Student: The target is the ribonuclease P protein component from Cryptobacteroides.

Target sequence: MDSRLSKTFTKRERLCGKGAISRLLSKGLSGYAGCIRFTCMPDNGDVCDRILVSVPKKLFRRAVKRNLLKRRIRESFRLQKHCLGDAACSDIMFVYNSKEVKSFNEVYQSIGKALETIRGAGRKSIPDRCSDNCPDAGGTSGDRESD

Starting binder: QPSPDEILDFFQSIVKSGNYTKKDIKRLRSMLQQYKESNPDDDDDDDVIFGGYTLSDLLAFADILEDA

Computed backbone of the complex, before any changes:
Amino acid sequence: MDSRLSKTFTKRERLCGKGAISRLLSKGLSGYAGCIRFTCMPDNGDVCDRILVSVPKKLFRRAVKRNLLKRRIRESFRLQKHCLGDAACSDIMFVYNSKEVKSFNEVYQSIGKALETIRGAGRKSIPDRCSDNCPDAGGTSGDRESD
Amino acid sequence: QPSPDEILDFFQSIVKSGNYTKKDIKRLRSMLQQYKESNPDDDDDDDVIFGGYTLSDLLAFADILEDA
Repeated sequence: MDSRLSKTFTKRERLCGKGAISRLLSKGLSGYAGCIRFTCMPDNGDVCDRILVSVPKKLFRRAVKRNLLKRRIRESFRLQKHCLGDAACSDIMFVYNSKEVKSFNEVYQSIGKALETIRGAGRKSIPDRCSDNCPDAGGTSGDRESD
Repeated sequence: QPSPDEILDFFQSIVKSGNYTKKDIKRLRSMLQQYKESNPDDDDDDDVIFGGYTLSDLLAFADILEDA
């Protein structure tokens, strides 16, 4: 929890250990966001989220490119992890999923989308139906204060 | 020559055990390489052959498991 408010990335935030990785690969919820495939398992029993970052050797044979992309993913996570809010700490795997070396901004946007999806999946059970406001749709957009 | 189902079963067995070895990962890579050599027309990134995974997915997981 406290680690989500910090824009640091510590060794404790690294997912390691065969058991944790096995649980994540066996039971995690997967998705795609831009150039990132992600898998998430909530409630990791730790005091912080733990992430695993992979850039497939099949996509980039040279370690220089893989390390560059891994760094962009880790930096993108540390800057945006606060978006996960107060939910139980999660284990998250990010796998780079593009044949191109995407810019930091593109990786940043992809990680942001992934985190939004991870946070939002459990919170959208009701508002879709209830927020279909028959009486006041759209009328309050840019002019709310004037009323 | 291992089938997609045999490869997936082996992958799941080493993942579910939680106590896999580097020999297990080497065997997984060997099975994937043999499959690729026997099926050169398959697209590693797009063909979802292994129970919801592509060949590229399983290679990425092998990288991850080896470094664990």

Tutor: Every structure here, and every verdict on whether binding rises, falls or holds, is computed rather than measured.

Student: Binder D45 forms salt bridges with target K58 and K99. Does the replacement D45E leave binding intact?

Tutor: Yes, predicted binding is essentially untouched. E45 pairs only with K99, and binder D63 stops touching target K57. Either acid seems to suit these lysines. The starting design remains the template, the best so far, on which each mutant is built.

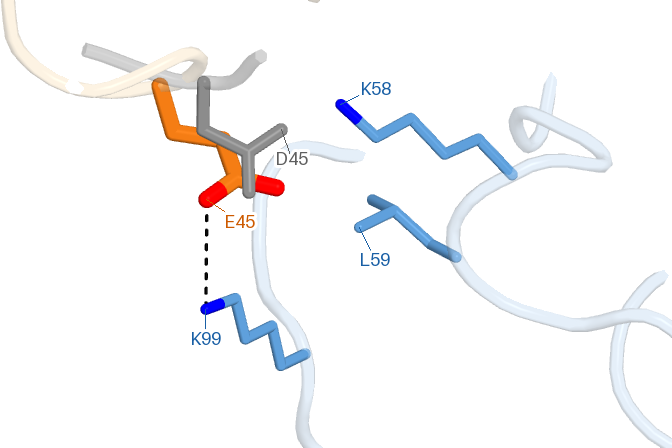
D45E beside target K58, L59 and K99, with the old side chain gray, the new one orange and target residues blue. Dashes in these pictures mark polar contacts in a single prediction; the description keeps to bonds found in a majority of the models.

Student: Binder Y20, in a loop, rests against target K18 and shares a backbone hydrogen bond with it. Assess whether Y20P damages binding.

Tutor: It doesn't; predicted binding improves, and this mutant becomes the template. P20 keeps the hydrogen bond without the packing. Binder A68 now meets K18, while binder V15 loses a backbone hydrogen bond to target S22. Proline may help by stiffening the loop.

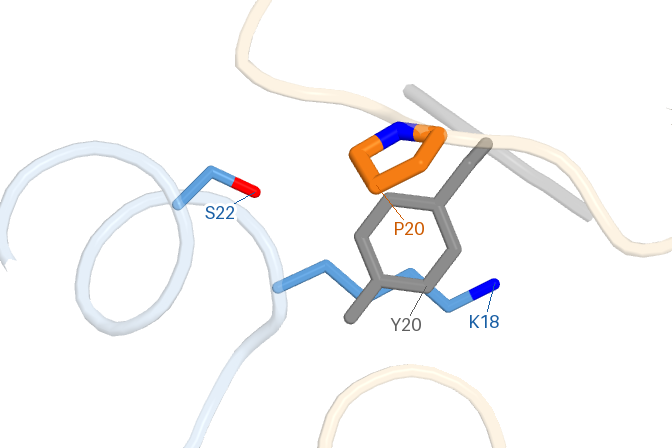
Y20P with target K18 and S22.

Student: V15, in the binder's first helix, lies against target S22, L25 and S26. Would V15T strengthen the grip?

Tutor: No, it weakens the modelled grip. T15 touches the same residues, and binder Y53 gains a hydrogen bond to the backbone of target L25. Threonine is shaped like valine, so the likely cost is a polar hydroxyl beside that leucine.

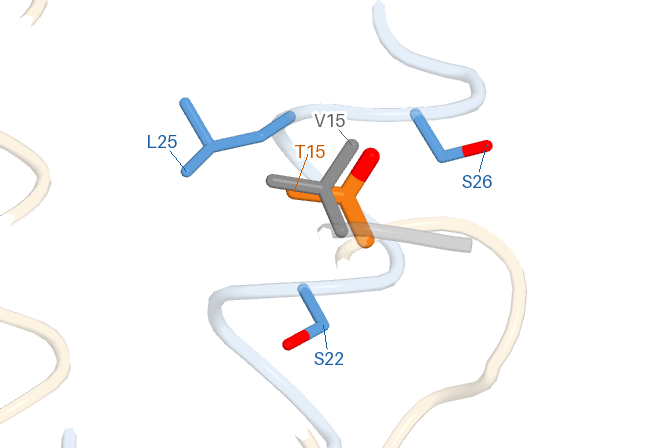
V15T with target S22, L25 and S26.

Student: A60, in the binder's third helix, only grazes target P56 and V95. Does A60T leave binding intact?

Tutor: Yes, and it improves it in the prediction, so T60 joins the template. It also brushes target S54, while binder I64 loses touch with target M93. A slightly larger side chain may fill spare room, though such light contacts leave that uncertain.

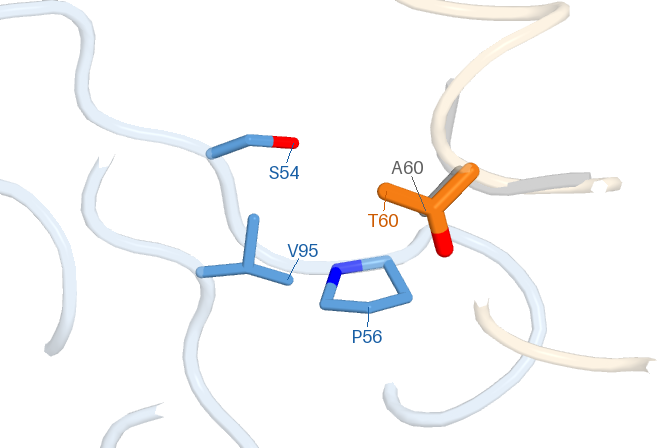
A60T with target S54, P56 and V95.

Student: One helical turn along, binder I64 sits against target I21, L52 and S54. Assess whether I64M damages binding.

Tutor: It does; predicted binding suffers badly. M64 trades I21 for target M93, while binder D44 and A68 gain packing against target K58 and G17, respectively. Methionine is also hydrophobic, so this site probably needs isoleucine's compact, branched shape.

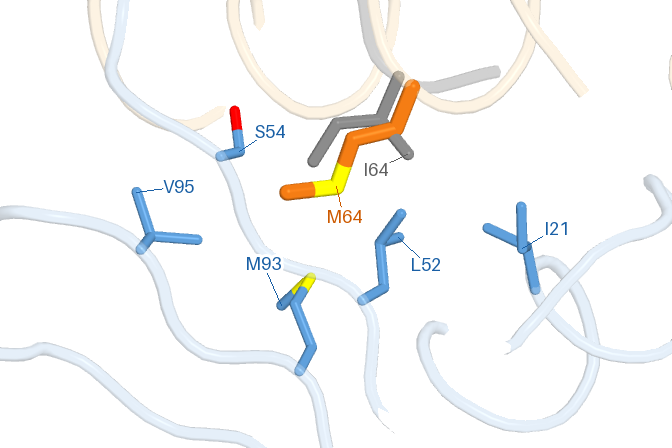
I64M with target I21, L52, S54, M93 and V95.

Student: The binder's loop residue Y53 leans on target R37. Would Y53L strengthen the grip?

Tutor: No, the grip is predicted to weaken. L53 hardly reaches R37. An aromatic ring can lie against arginine's flat, charged end, which the shorter leucine probably cannot imitate.

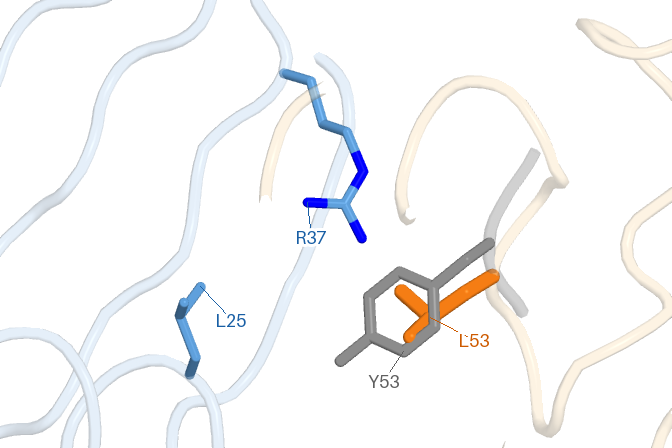
Y53L with target L25 and R37.

Student: L65, in the binder's third helix, contacts target L25. Does L65Q leave binding intact?

Tutor: No, it severely impairs predicted binding. The mutant cannot be placed reliably on the target, so its contacts are unknown. A polar amide is presumably a poor partner for the target's leucine.

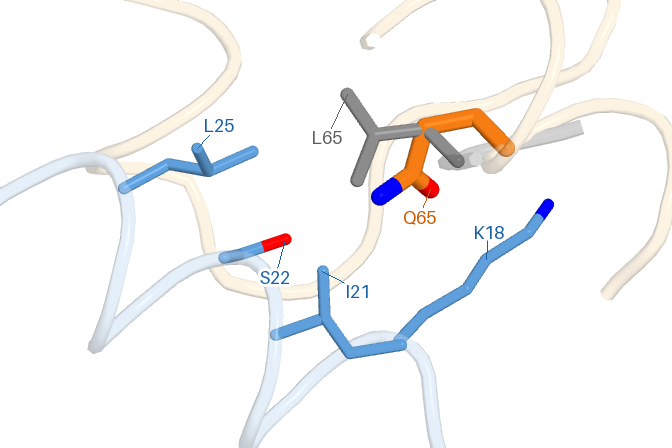
L65Q laid onto the earlier design's pose, with target K18, I21, S22 and L25.

Student: Assess whether L65F, at that same contact with target L25, damages binding.

Tutor: It does; modelled binding suffers, though less than with glutamine. F65 spreads across target K18, I21, S22 and L25, and binder D44 and D63 settle against target K58 and K57, respectively. But binder F11 loses its contact with L25, suggesting that the ring disturbs the packing around it.

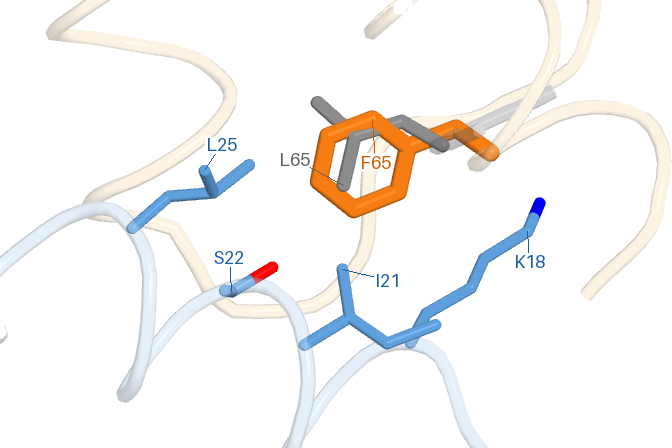
L65F with target K18, I21, S22 and L25.

Student: Binder P20 has its backbone hydrogen bond to target K18. Would P20Y, restoring tyrosine now that T60 is present, strengthen the grip?

Tutor: No, it greatly weakens the predicted grip. Y20 keeps the bond and adds packing against K18, so the contacts don't explain the loss. Both comparisons favor proline, perhaps for the loop shape it imposes.

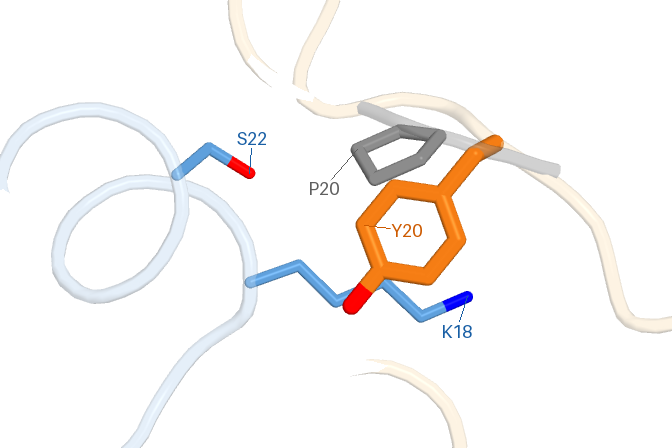
P20Y with target K18 and S22.

Student: D57, in the binder's third helix, hydrogen-bonds to target Y32 and lies against target R37, forming a salt bridge. Does D57Q leave binding intact?

Tutor: Yes, and computed binding improves, so Q57 enters the template. The salt bridge goes, but the Y32 bond and R37 packing stay. Charge appears dispensable here, and the longer, neutral amide may reach Y32 more comfortably.

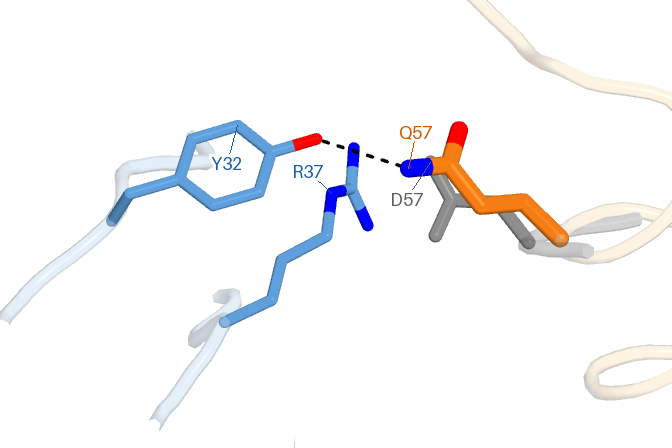
D57Q with target Y32 and R37.

Student: The binder's loop residue D44 makes a salt bridge with target K58. Assess whether D44E damages binding.

Tutor: It doesn't; predicted binding is stable, and the template keeps D44. E44 holds the bridge and adds packing against K58. Lysine's flexibility probably accommodates either length of acid.

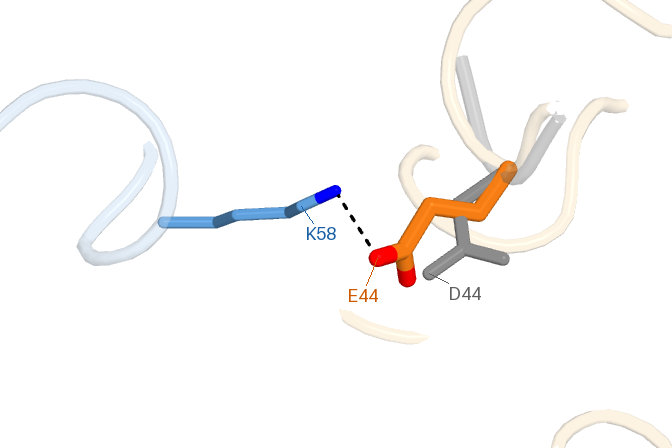
D44E with target K58.

Student: S38, in the binder's second helix, makes no lasting contact with the target. Would S38A strengthen the grip?

Tutor: No, modelled binding stays roughly where it was, so S38 remains. A38 has no lasting contact either, which likely explains the indifference. Binder L65 picks up target I21 without evident benefit.

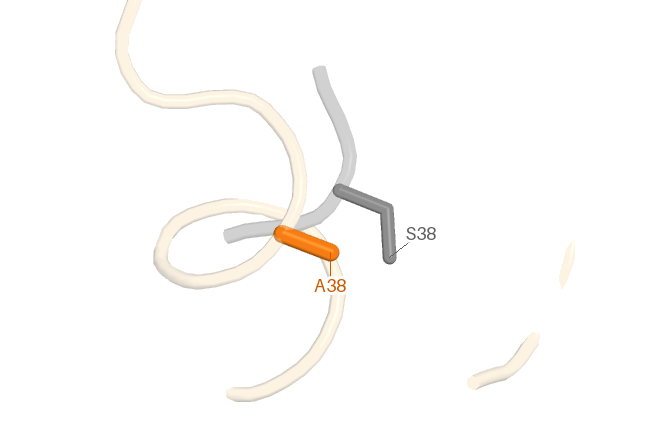
S38A, with no target residue close enough to be drawn.

Student: F61, in the binder's third helix, presses against target L25 and M93. Does F61S leave binding intact?

Tutor: No, it sharply impairs predicted binding. S61 still touches L25 but loses M93. The large ring seems to span these hydrophobic side chains, where small, polar serine would leave a gap.

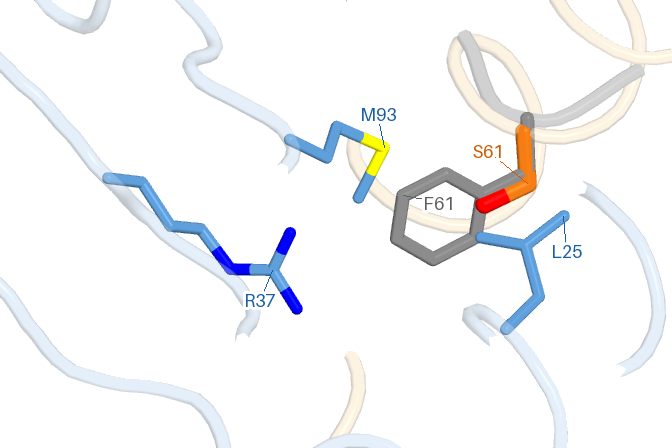
F61S with target L25, R37 and M93.

Student: In the current template, binder I64 contacts target L52 and S54. Assess whether I64A damages binding.

Tutor: It does; predicted binding suffers heavily, and no trustworthy arrangement of the complex emerges. Alanine probably leaves the site underfilled. Taken with methionine, this suggests that both bulk and shape matter.

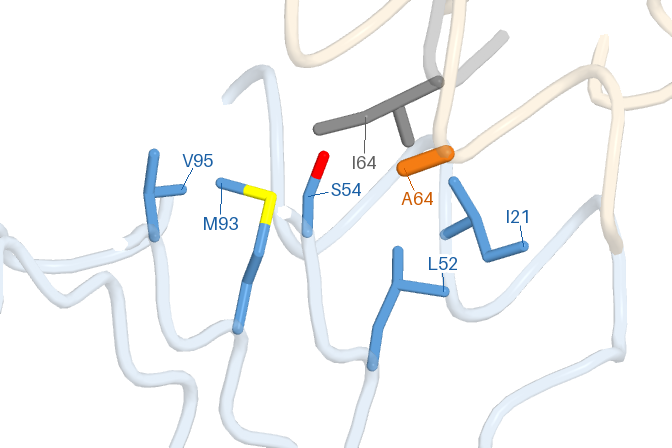
I64A with target I21, L52, S54, M93 and V95.

Student: K16, in the binder's first helix, just skims target S26. Would K16R strengthen the grip?

Tutor: No, computed binding hardly moves, and the template keeps K16. R16 skims S26 too, while binder D45 gains a salt bridge to target K99. Exchanging long, positive side chains at the interface's edge probably changes little.

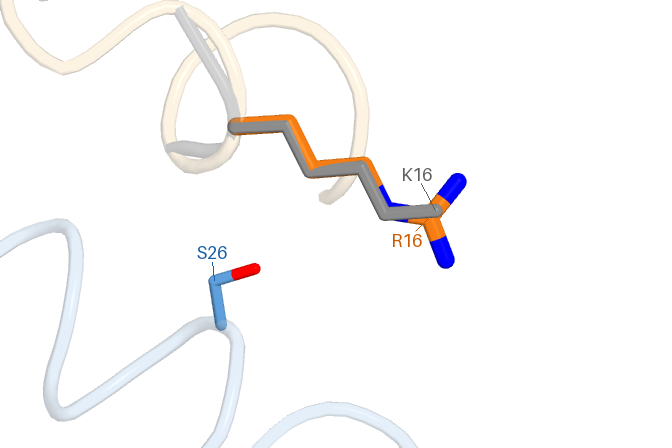
K16R with target S26, the old binder laid onto the new pose.

Student: Back to binder L65, against target L25. Does L65I leave binding intact?

Tutor: No, it greatly impairs predicted binding. I65 touches L25 and also target K18, so lost contacts aren't the explanation. Isoleucine branches nearer the backbone and may sit awkwardly in this helix. With phenylalanine also falling short, hydrophobicity alone seems insufficient.

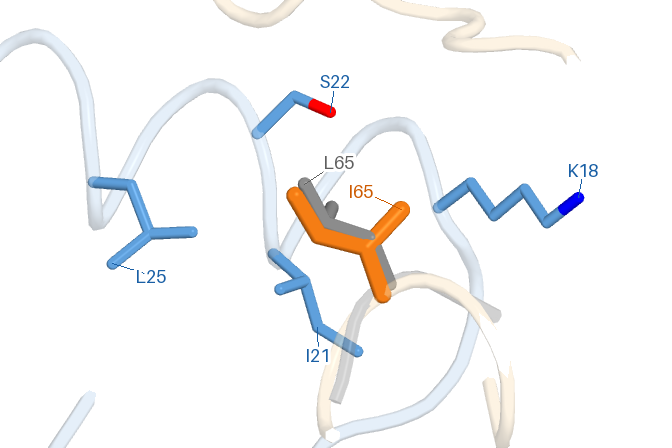
L65I with target K18, I21, S22 and L25.

Student: Binder T60 lightly touches target S54, P56 and V95. Assess whether T60W damages binding.

Tutor: It does; predicted binding suffers severely, and the binder's position becomes too uncertain to read contacts from. The space that accepts alanine or threonine is probably too tight for tryptophan.

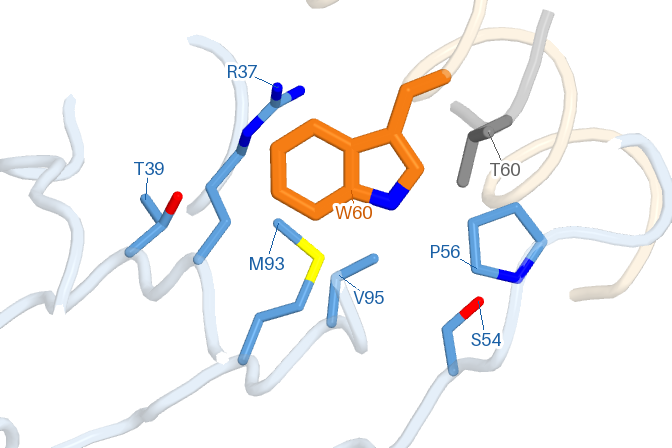
T60W with target R37, T39, S54, P56, M93 and V95.

Student: Binder Q57 hydrogen-bonds to target Y32 and rests on target R37. Would Q57T strengthen the grip?

Tutor: No, it weakens the expected grip. T57 keeps the R37 packing but loses the Y32 bond, and binder D45 switches its salt bridge from target K58 to K99. Aspartate and glutamine both make the Y32 bond, so threonine's hydroxyl probably cannot reach it.

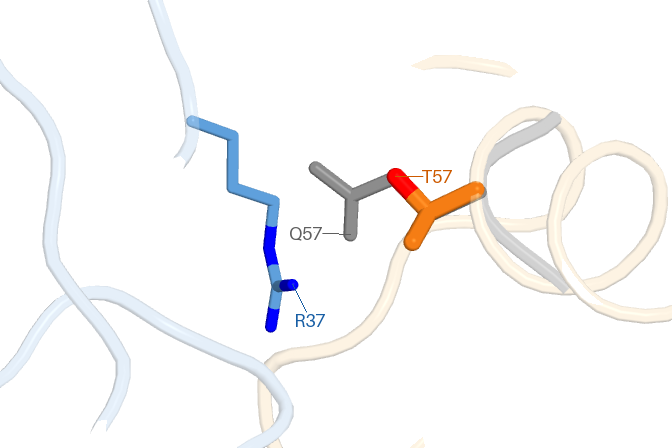
Q57T with target R37, the old binder laid onto the new pose.

Student: Which design comes out best overall?

Tutor: The template carrying Y20P, A60T and D57Q. It is predicted to bind far better than the starting design, with a confidently modelled interface.

Final binder: QPSPDEILDFFQSIVKSGNPTKKDIKRLRSMLQQYKESNPDDDDDDDVIFGGYTLSQLLTFADILEDA

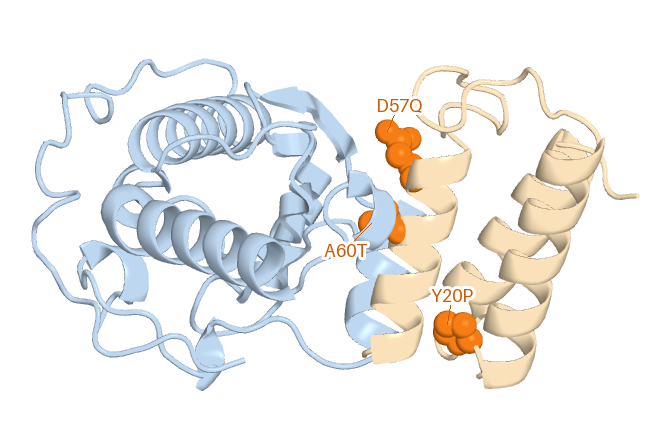
The whole final complex, with the target pale blue, the binder pale orange and side chains that differ from the start as orange spheres.

Student: What does this target want from a binder?

Tutor: The predictions favor a closely fitted hydrophobic core, supplied mainly by the binder's third helix. That means an aromatic F61 across target L25 and M93, a branched I64 against target L52 and S54, and leucine at 65 against target L25. Binder F11 and V15 also cover L25, with valine preferred to threonine at 15.

Around that core, they favor proline at binder position 20 beside target K18, a modest threonine at 60, tyrosine at 53 near target R37, and glutamine at 57 to bond with target Y32. Binder positions 44 and 45 accept either acid facing the target's lysines, and 16 and 38 tolerate conservative replacements.

They argue against polar or undersized side chains in the core, great bulk at 60, and even hydrophobic replacements that alter the shape at 64 or 65. Touching more of the target does not by itself improve predicted binding.